# Editing a nanobody against a sigma factor-like helix-turn-helix protein

A binder for this site must reconcile two kinds of chemistry. The target, a sigma factor-like helix-turn-helix DNA-binding protein from an uncultured Clostridium species, presents helices on which nonpolar side chains lie among charged ones. Covering the nonpolar groups can favor association, but covering a charge without supplying a partner carries a cost.

Target sequence, possibly one domain of the protein: MSKSGLSYTSGFMIGSMSNRKKIEESLYFSGVDKLDLLLDIDLLLMEAKLTERQKEVVALYFFNQCTQEEVSEVLRISQQAVLDHIKKTKTKIQKVIDVWRGKDEQYNR

Starting nanobody sequence: QVQLQESGGGLVQAGGSLRLSCAASGHTLSIYAVGWFRQAPGKEREFVGAITWSNGRTSYADSVKDRFTISRDNAKNTVYLEMNNLKPEDTAVYYCAARLFPGRNLGNPEYYDYWGQGTQVTVSS

Predicted structure:
């Protein structure tokens, strides 16, 4: 297989996390590409090795569509702490994406 | 953080029934699904079944599908495993586990973030 390149950006993957429910609902009408995306999101989050707190923030903010204020109330932490956790989560996601791209570039050499 | 506590284990005769409970506390709004796993001595942890938190959809391992039922009481933040027609091979420590992230892999223990301490079920022949 000579062709490859991971087209995922962290922005695309983060946006897809926020839209996961809509993506799942569209599987009846869409093809295999959406199934592959959902599996890649699952793998991305496993590989990111998020902390316990980061996992709680991801669940509430990205998957449950809570506002930052709502997350801060549920977890009993400041809104600034919520923002910091979101930022660190995005950094960890970007690092995994960078690794995936490095593997693609090695393969395509 | 989520805490889980199993209860309801014990000794039962083959063909009998038991109901296990898994009480969840802490940040339970973060939970996507609760799974039941079991482990017999010298064997690997085995998936039994799972229930999604919000909509109550269940899935089961083939070996228990006709005999076990998982349900949830939303008011009590408790998940139940109702085991019927028990067999000696069902003897194990039963664990409940909670996962925060959605996914299609409900039977993979690696995706479960929080685990209970386990409750022993012994089925005599």

Residues are numbered sequentially along each chain, not by an antibody scheme. Every structure and every change in binding reported here is predicted by computation, not measured.

The starting nanobody meets the target mainly through two loops. CDR1 lies against target Glu56, Asn64 and Leu75, while CDR3 extends across a stretch that includes target Leu35, Met46, Lys55 and Phe63. Each trial edits the best design so far and is compared with it.

## Trial 1: F101S

F101S scores far below the starting design. Binder Phe101, in CDR3, packs against target Leu45, Leu50, Lys55, Val58 and Phe63, a largely nonpolar pocket. With serine, no reliable pose emerges. A small polar side chain probably leaves the pocket unfilled, and the edit is dropped.

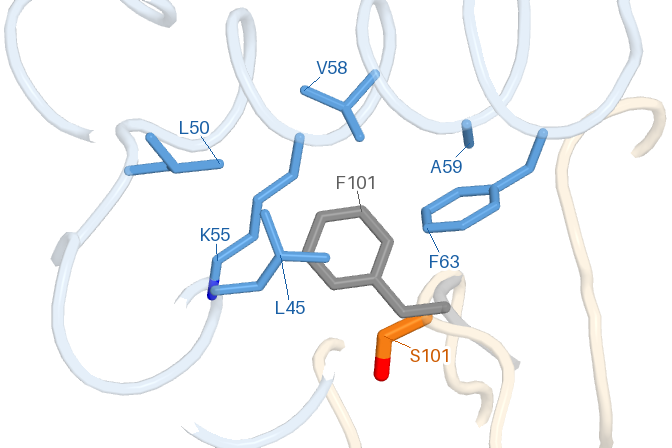
F101S is overlaid on the earlier pose near target Leu45, Val58 and Phe63, with the old side chain gray, the new one orange and target residues blue. Dashes in these pictures mark polar contacts in a single prediction; the text follows the consensus of the predictions, so the two can differ.

## Trial 2: F101D/Y114H

The calculation strongly disfavors F101D/Y114H. Aspartate brings a charge to the nonpolar pocket, while histidine replaces a CDR3 tyrosine that packs against target Glu52 and hydrogen-bonds to it. The variant cannot be placed with confidence and is discarded. Burying a carboxylate is a plausible cost, but the edits cannot be separated.

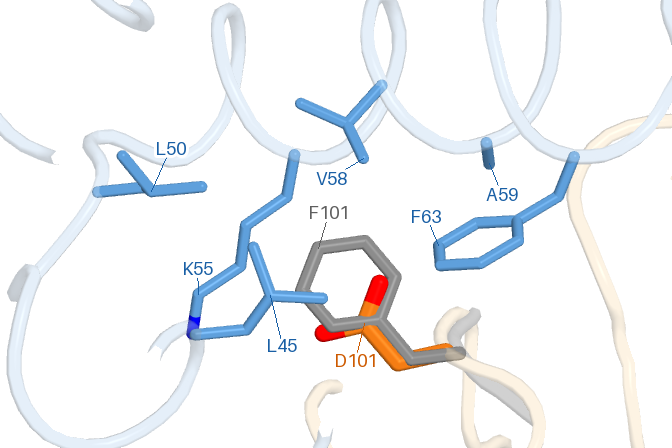
F101D is overlaid on the earlier pose beside target Leu45, Leu50, Val58 and Phe63.

## Trial 3: F101Y/G103Y

F101Y/G103Y is predicted to bind far more weakly. Tyrosine keeps the ring at binder position 101 but adds a hydroxyl that may lack a partner. It also adds bulk at CDR3 position 103, where glycine only grazes target Arg20 and Asp42. Either edit could explain why the pose becomes uncertain, and neither is kept.

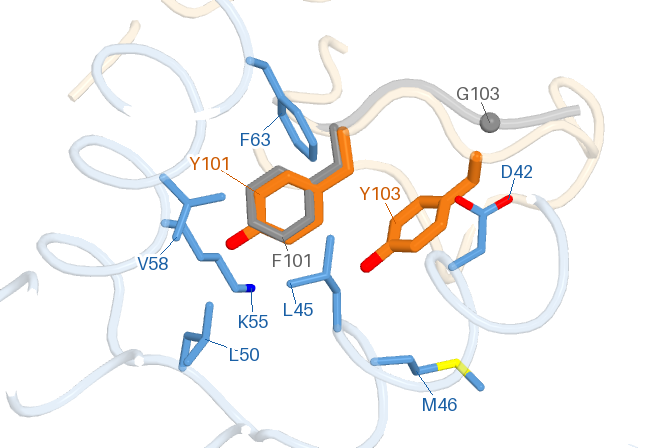
F101Y/G103Y is shown with target Asp42, Leu45, Met46 and Phe63.

## Trial 4: F101I/Y111K

F101I/Y111K scores far below the starting design. Isoleucine is nonpolar, but smaller than the binder's Phe101 and branched near the backbone. Lysine replaces the CDR3 ring resting on target Met46 with a flexible, charged chain. Both could loosen packing, although no dependable pose is available to show it. The pair is rejected.

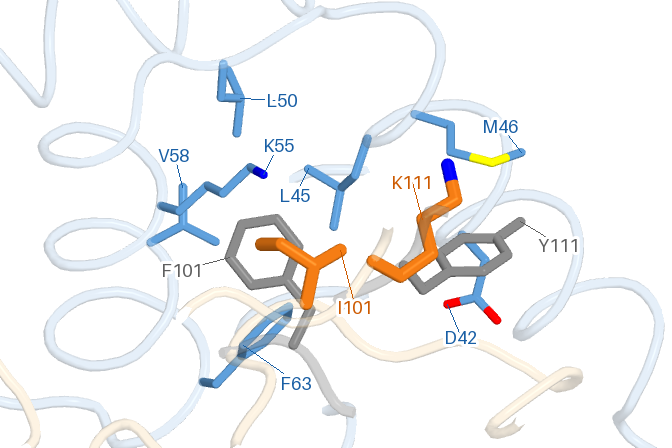
F101I/Y111K is shown with target Leu45, Met46, Val58 and Phe63.

## Trial 5: F101R

F101R is heavily disfavored by the calculation. Arginine is long enough to reach the pocket that binder Phe101 fills, yet the variant finds no convincing pose. Its positive charge probably suits neither the nonpolar lining nor nearby target Lys55. Phenylalanine stays.

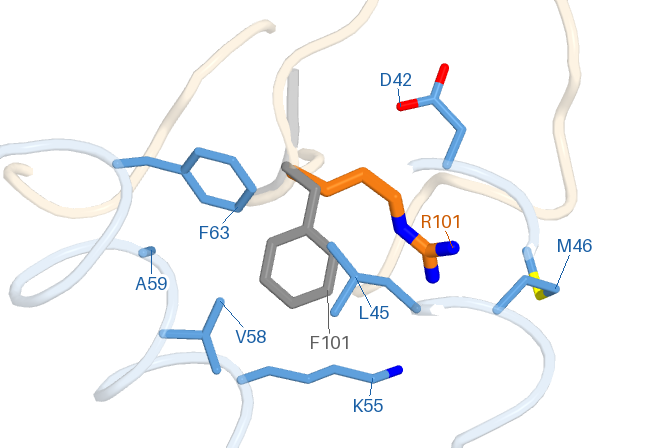
F101R is overlaid on the earlier pose near target Leu45, Lys55, Val58 and Phe63.

## Trial 6: L29F/Y111L

L29F/Y111L is predicted to bind much more weakly. Binder Leu29, in CDR1, makes a backbone hydrogen bond to target Asn64, which a bulkier side chain might disturb by shifting the loop. Leucine at 111 removes the aromatic face from target Met46. The pose is unresolved and the cause cannot be assigned, so both edits are set aside.

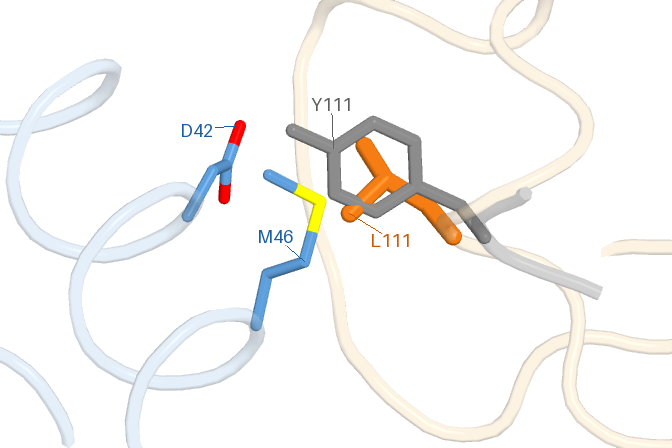
Y111L is shown beside target Asp42 and Met46.

## Trial 7: G103N

G103N scores below the starting design. Where the binder's glycine merely brushes target Arg20 and Asp42, asparagine packs against Asp42. The amide may give up contact with water without gaining a good hydrogen bond in return. Added contact alone does not ensure improvement, and the edit is not retained.

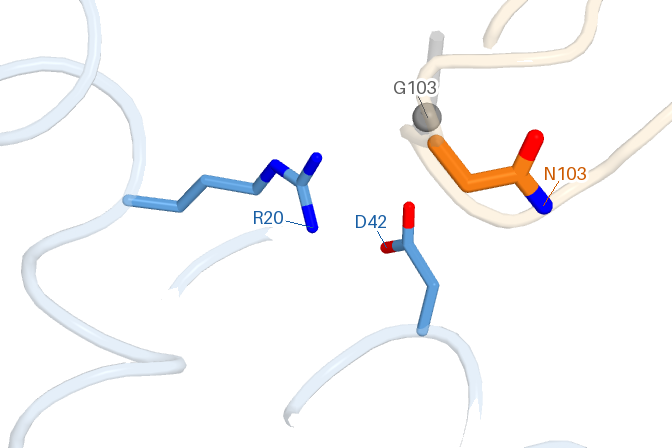
G103N is shown with target Arg20 and Asp42.

## Trial 8: Y111F

The calculation disfavors Y111F. Binder Tyr111 packs on target Met46; phenylalanine preserves that contact and also touches Asp42. These contacts do not explain the decline. Since only the hydroxyl is removed, it may help this partly polar edge of the site stay hydrated. Tyrosine remains.

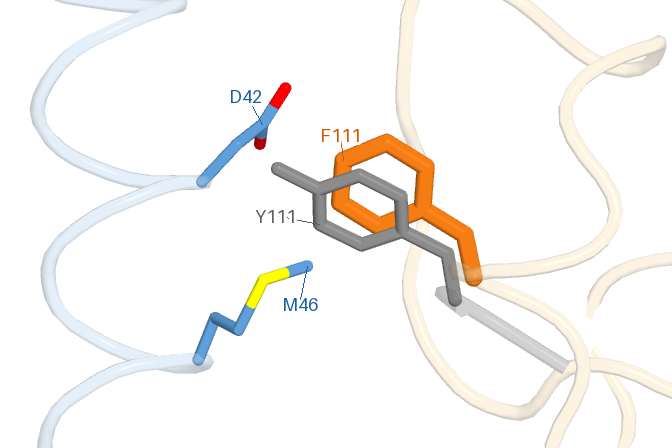
Y111F is shown against target Asp42 and Met46.

## Trial 9: L29N/S30R

L29N/S30R scores far below the starting design. In CDR1, a polar amide replaces the leucine whose backbone bonds to target Asn64. A long arginine replaces a serine that lightly touches target Glu56, Ala59 and Leu60. Lost nonpolar surface or crowding could be responsible, but no trustworthy pose distinguishes them. Neither edit goes forward.

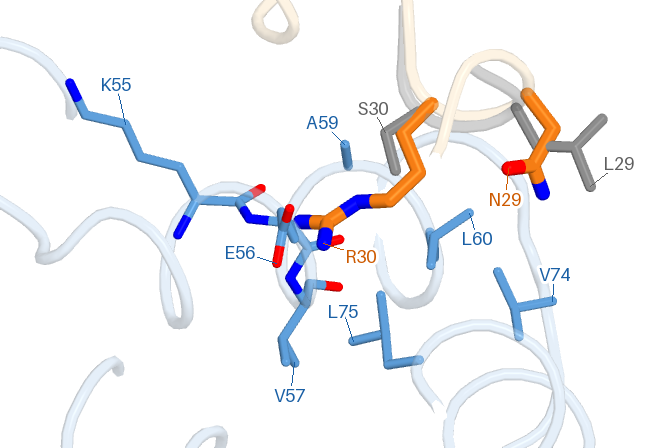
L29N/S30R is overlaid on the earlier pose near target Glu56, Ala59, Leu60 and Val74.

## Trial 10: G103F

G103F is predicted to bind more tightly than the starting design. In place of glycine's glancing contacts, the ring packs against target Asp42, Leu45 and Met46. Neighboring binder Pro102 also gains a backbone hydrogen bond to target Arg20. Unlike asparagine, phenylalanine reaches the nonpolar side chains of this helix, which probably accounts for the benefit. This variant becomes the best design so far.

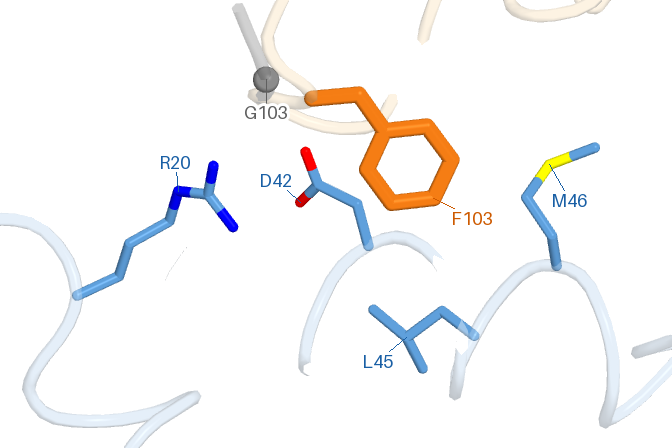
G103F is shown with target Arg20, Asp42, Leu45 and Met46.

## Trial 11: F101M

F101M scores far below the best design so far. Binder Phe101 here contacts target Leu45, Leu50, Lys55, Val58, Ala59 and Phe63, whereas methionine keeps only Lys55, Val58 and Phe63. CDR1 contacts shift too: binder His27 stops packing on target Glu56, and binder Leu29 trades target Val74 for Leu60. A new hydrogen bond from binder Tyr114 to target Glu56 does not compensate. A slender nonpolar chain apparently cannot span the pocket as the ring does, and the edit is dropped.

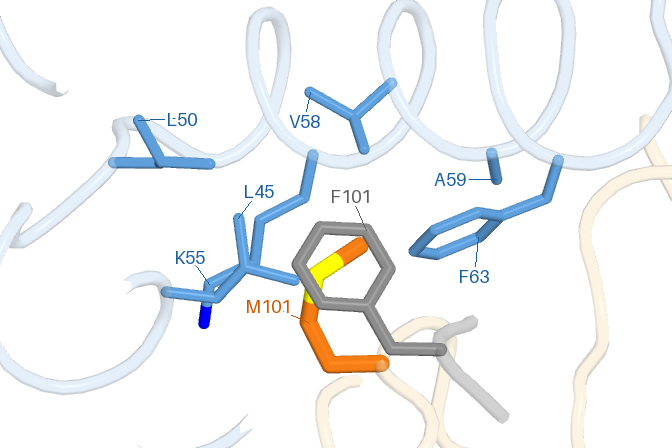
F101M is shown among target Leu45, Leu50, Lys55, Val58, Ala59 and Phe63.

## Trial 12: F103L/D113Q

F103L/D113Q is strongly disfavored by the calculation. Leucine replaces the ring covering target Asp42, Leu45 and Met46. Neutral glutamine cannot reproduce the salt bridge between binder Asp113, in CDR3, and target Lys55. No firm pose results. Losing the charge pair is a reasonable suspect, but it is not tested alone, and both edits are rejected.

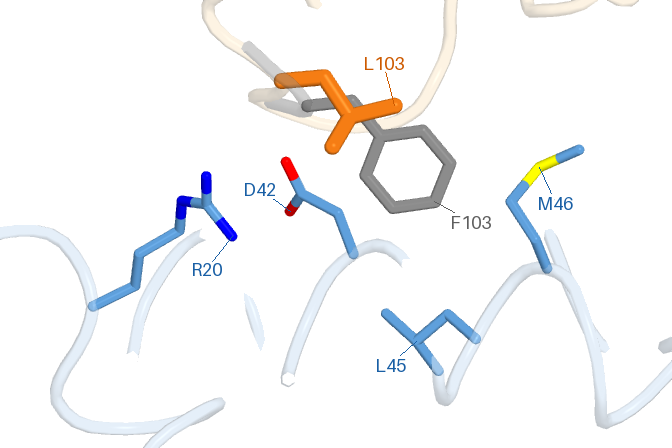
F103L is overlaid on the earlier pose beside target Arg20, Asp42, Leu45 and Met46.

## Trial 13: R104V

R104V scores above the best design so far. Binder Arg104, in CDR3, packs on target Leu35 and Leu39 and makes a backbone hydrogen bond to Asp42. Valine preserves all of these and adds packing on target Leu38. A compact nonpolar side chain probably suits this leucine patch better than a long, charged one. The edit is carried forward alongside G103F.

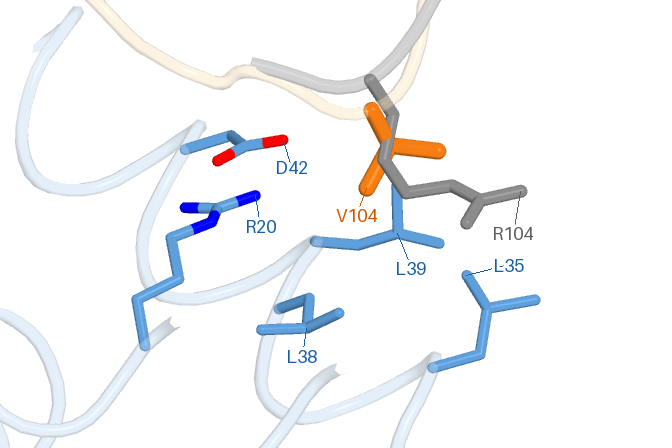
R104V is shown with target Leu35, Leu38, Leu39 and Asp42.

## Trial 14: S30A/F103G

S30A/F103G is predicted to bind more tightly than the best design so far. Binder Ser30 packs on target Leu60 in this background, and alanine does the same without a hydroxyl. Restoring Gly103 gives up the ring's packing on target Asp42, Leu45 and Met46, leaving faint contact with Arg20 and Asp42. Binder Pro102 loses its hydrogen bond to target Arg20, while binder Tyr111 gains contact with target Asp42.

The contacts do not readily explain the gain. Alanine may suit the leucine better, or the ring may be less useful once Val104 is present, but neither edit can be credited alone. Both are kept, along with Val104.

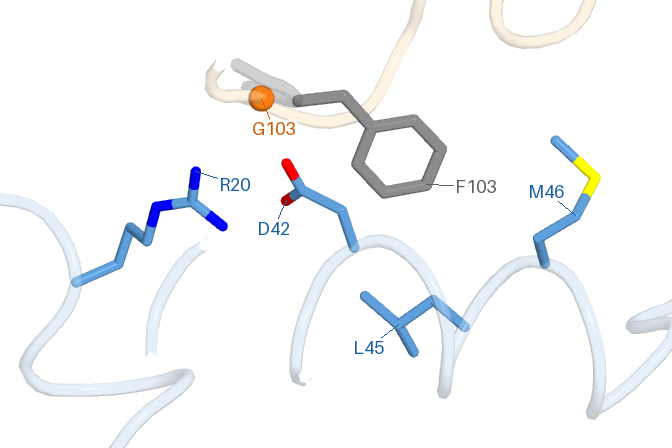
F103G is shown with target Arg20, Asp42, Leu45 and Met46.

## Trial 15: F101I

F101I, now on its own, scores far below the best design so far. Isoleucine retains target Leu45, Lys55 and Val58 but loses Leu50, Ala59 and Phe63. Binder His27, Leu29 and Tyr111 lose packing on target Glu56, Val74 and Asp42, respectively. New contacts, including a hydrogen bond from binder Tyr32 to target Glu24, do not offset this. As with methionine, incomplete filling of the pocket seems to unsettle the wider interface. Phe101 is retained.

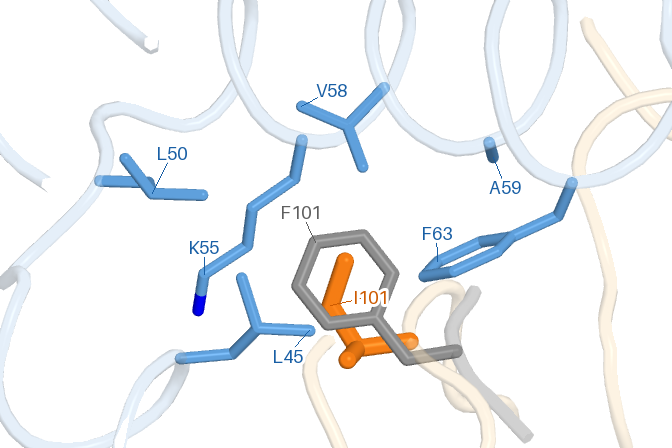
F101I is shown among target Leu45, Leu50, Lys55, Val58, Ala59 and Phe63.

## Trial 16: P102Y

The calculation strongly disfavors P102Y. Binder Pro102, in CDR3, packs on target Arg20 and Phe63; tyrosine keeps both and adds Lys21. Binder Tyr32 and Tyr114 gain hydrogen bonds to target Glu24 and Glu56. However, binder Phe101 loses target Ala59, and His27 and Leu29 lose packing on target Glu56 and Val74. Proline's rigid backbone may help seat the neighboring phenylalanine, and it stays.

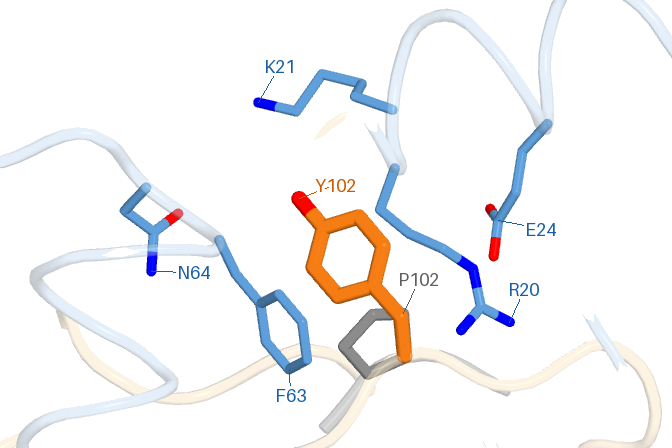
P102Y is shown near target Arg20, Lys21 and Phe63.

## Trial 17: Y32D

Y32D scores about level with the best design so far. At this CDR1 position, neither tyrosine nor aspartate holds a persistent contact with the target, which probably explains why so large a chemical change is tolerated. The edit is not adopted.

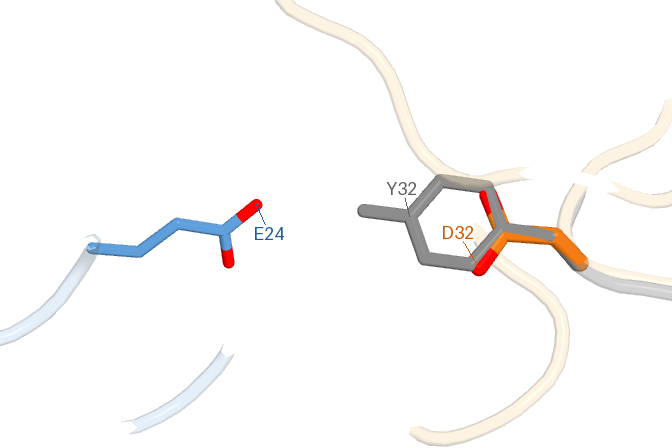
Y32D is shown with target Glu24.

## The final design

The best design overall comes from trial 14. It differs from the starting nanobody by S30A/R104V, since position 103 has returned to glycine. It scores far above the start, and its interface is predicted with confidence.

Final sequence: QVQLQESGGGLVQAGGSLRLSCAASGHTLAIYAVGWFRQAPGKEREFVGAITWSNGRTSYADSVKDRFTISRDNAKNTVYLEMNNLKPEDTAVYYCAARLFPGVNLGNPEYYDYWGQGTQVTVSS

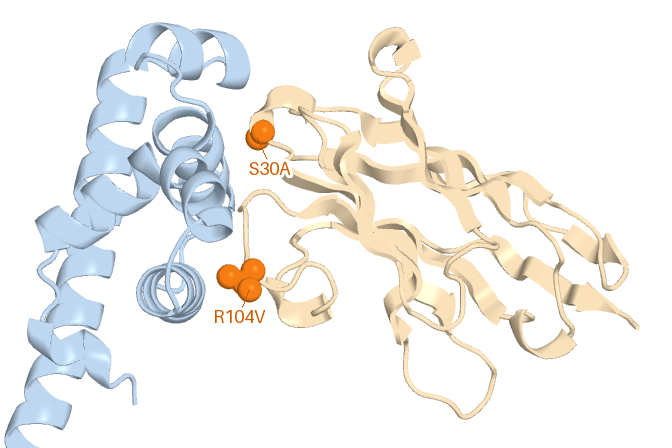
The final complex is shown with the target pale blue, the binder pale orange and the side chains that differ from the start as orange spheres.

## What the target wants from a binder

The predictions favor phenylalanine at binder position 101, filling the pocket formed by target Leu45, Leu50, Lys55, Val58, Ala59 and Phe63. Serine, arginine, methionine and isoleucine are each strongly disfavored there as single edits. Beside it, proline is preferred to tyrosine at 102. Position 104 favors compact, nonpolar valine against target Leu35, Leu38 and Leu39, and position 111 favors tyrosine over phenylalanine against target Asp42 and Met46.

Position 103 may depend on context. Phenylalanine helps and asparagine hurts in the starting background, yet the highest-scoring design has glycine there, together with Ala30 against target Leu60. Position 32 tolerates either tyrosine or aspartate.

Around this core, the modelled interface pairs binder Asp113 with target Lys55, Tyr114 with Glu52, and Gln1 and His27 with Glu56. Binder Leu100 packs on target Lys55 and Glu56, and Leu29 contacts Asn64 and Val74. These are sensible contacts to preserve, although no trial isolates their value. Above all, the predictions argue against putting charge in the central pocket, leaving it underfilled, or gaining peripheral contacts at the expense of its fit.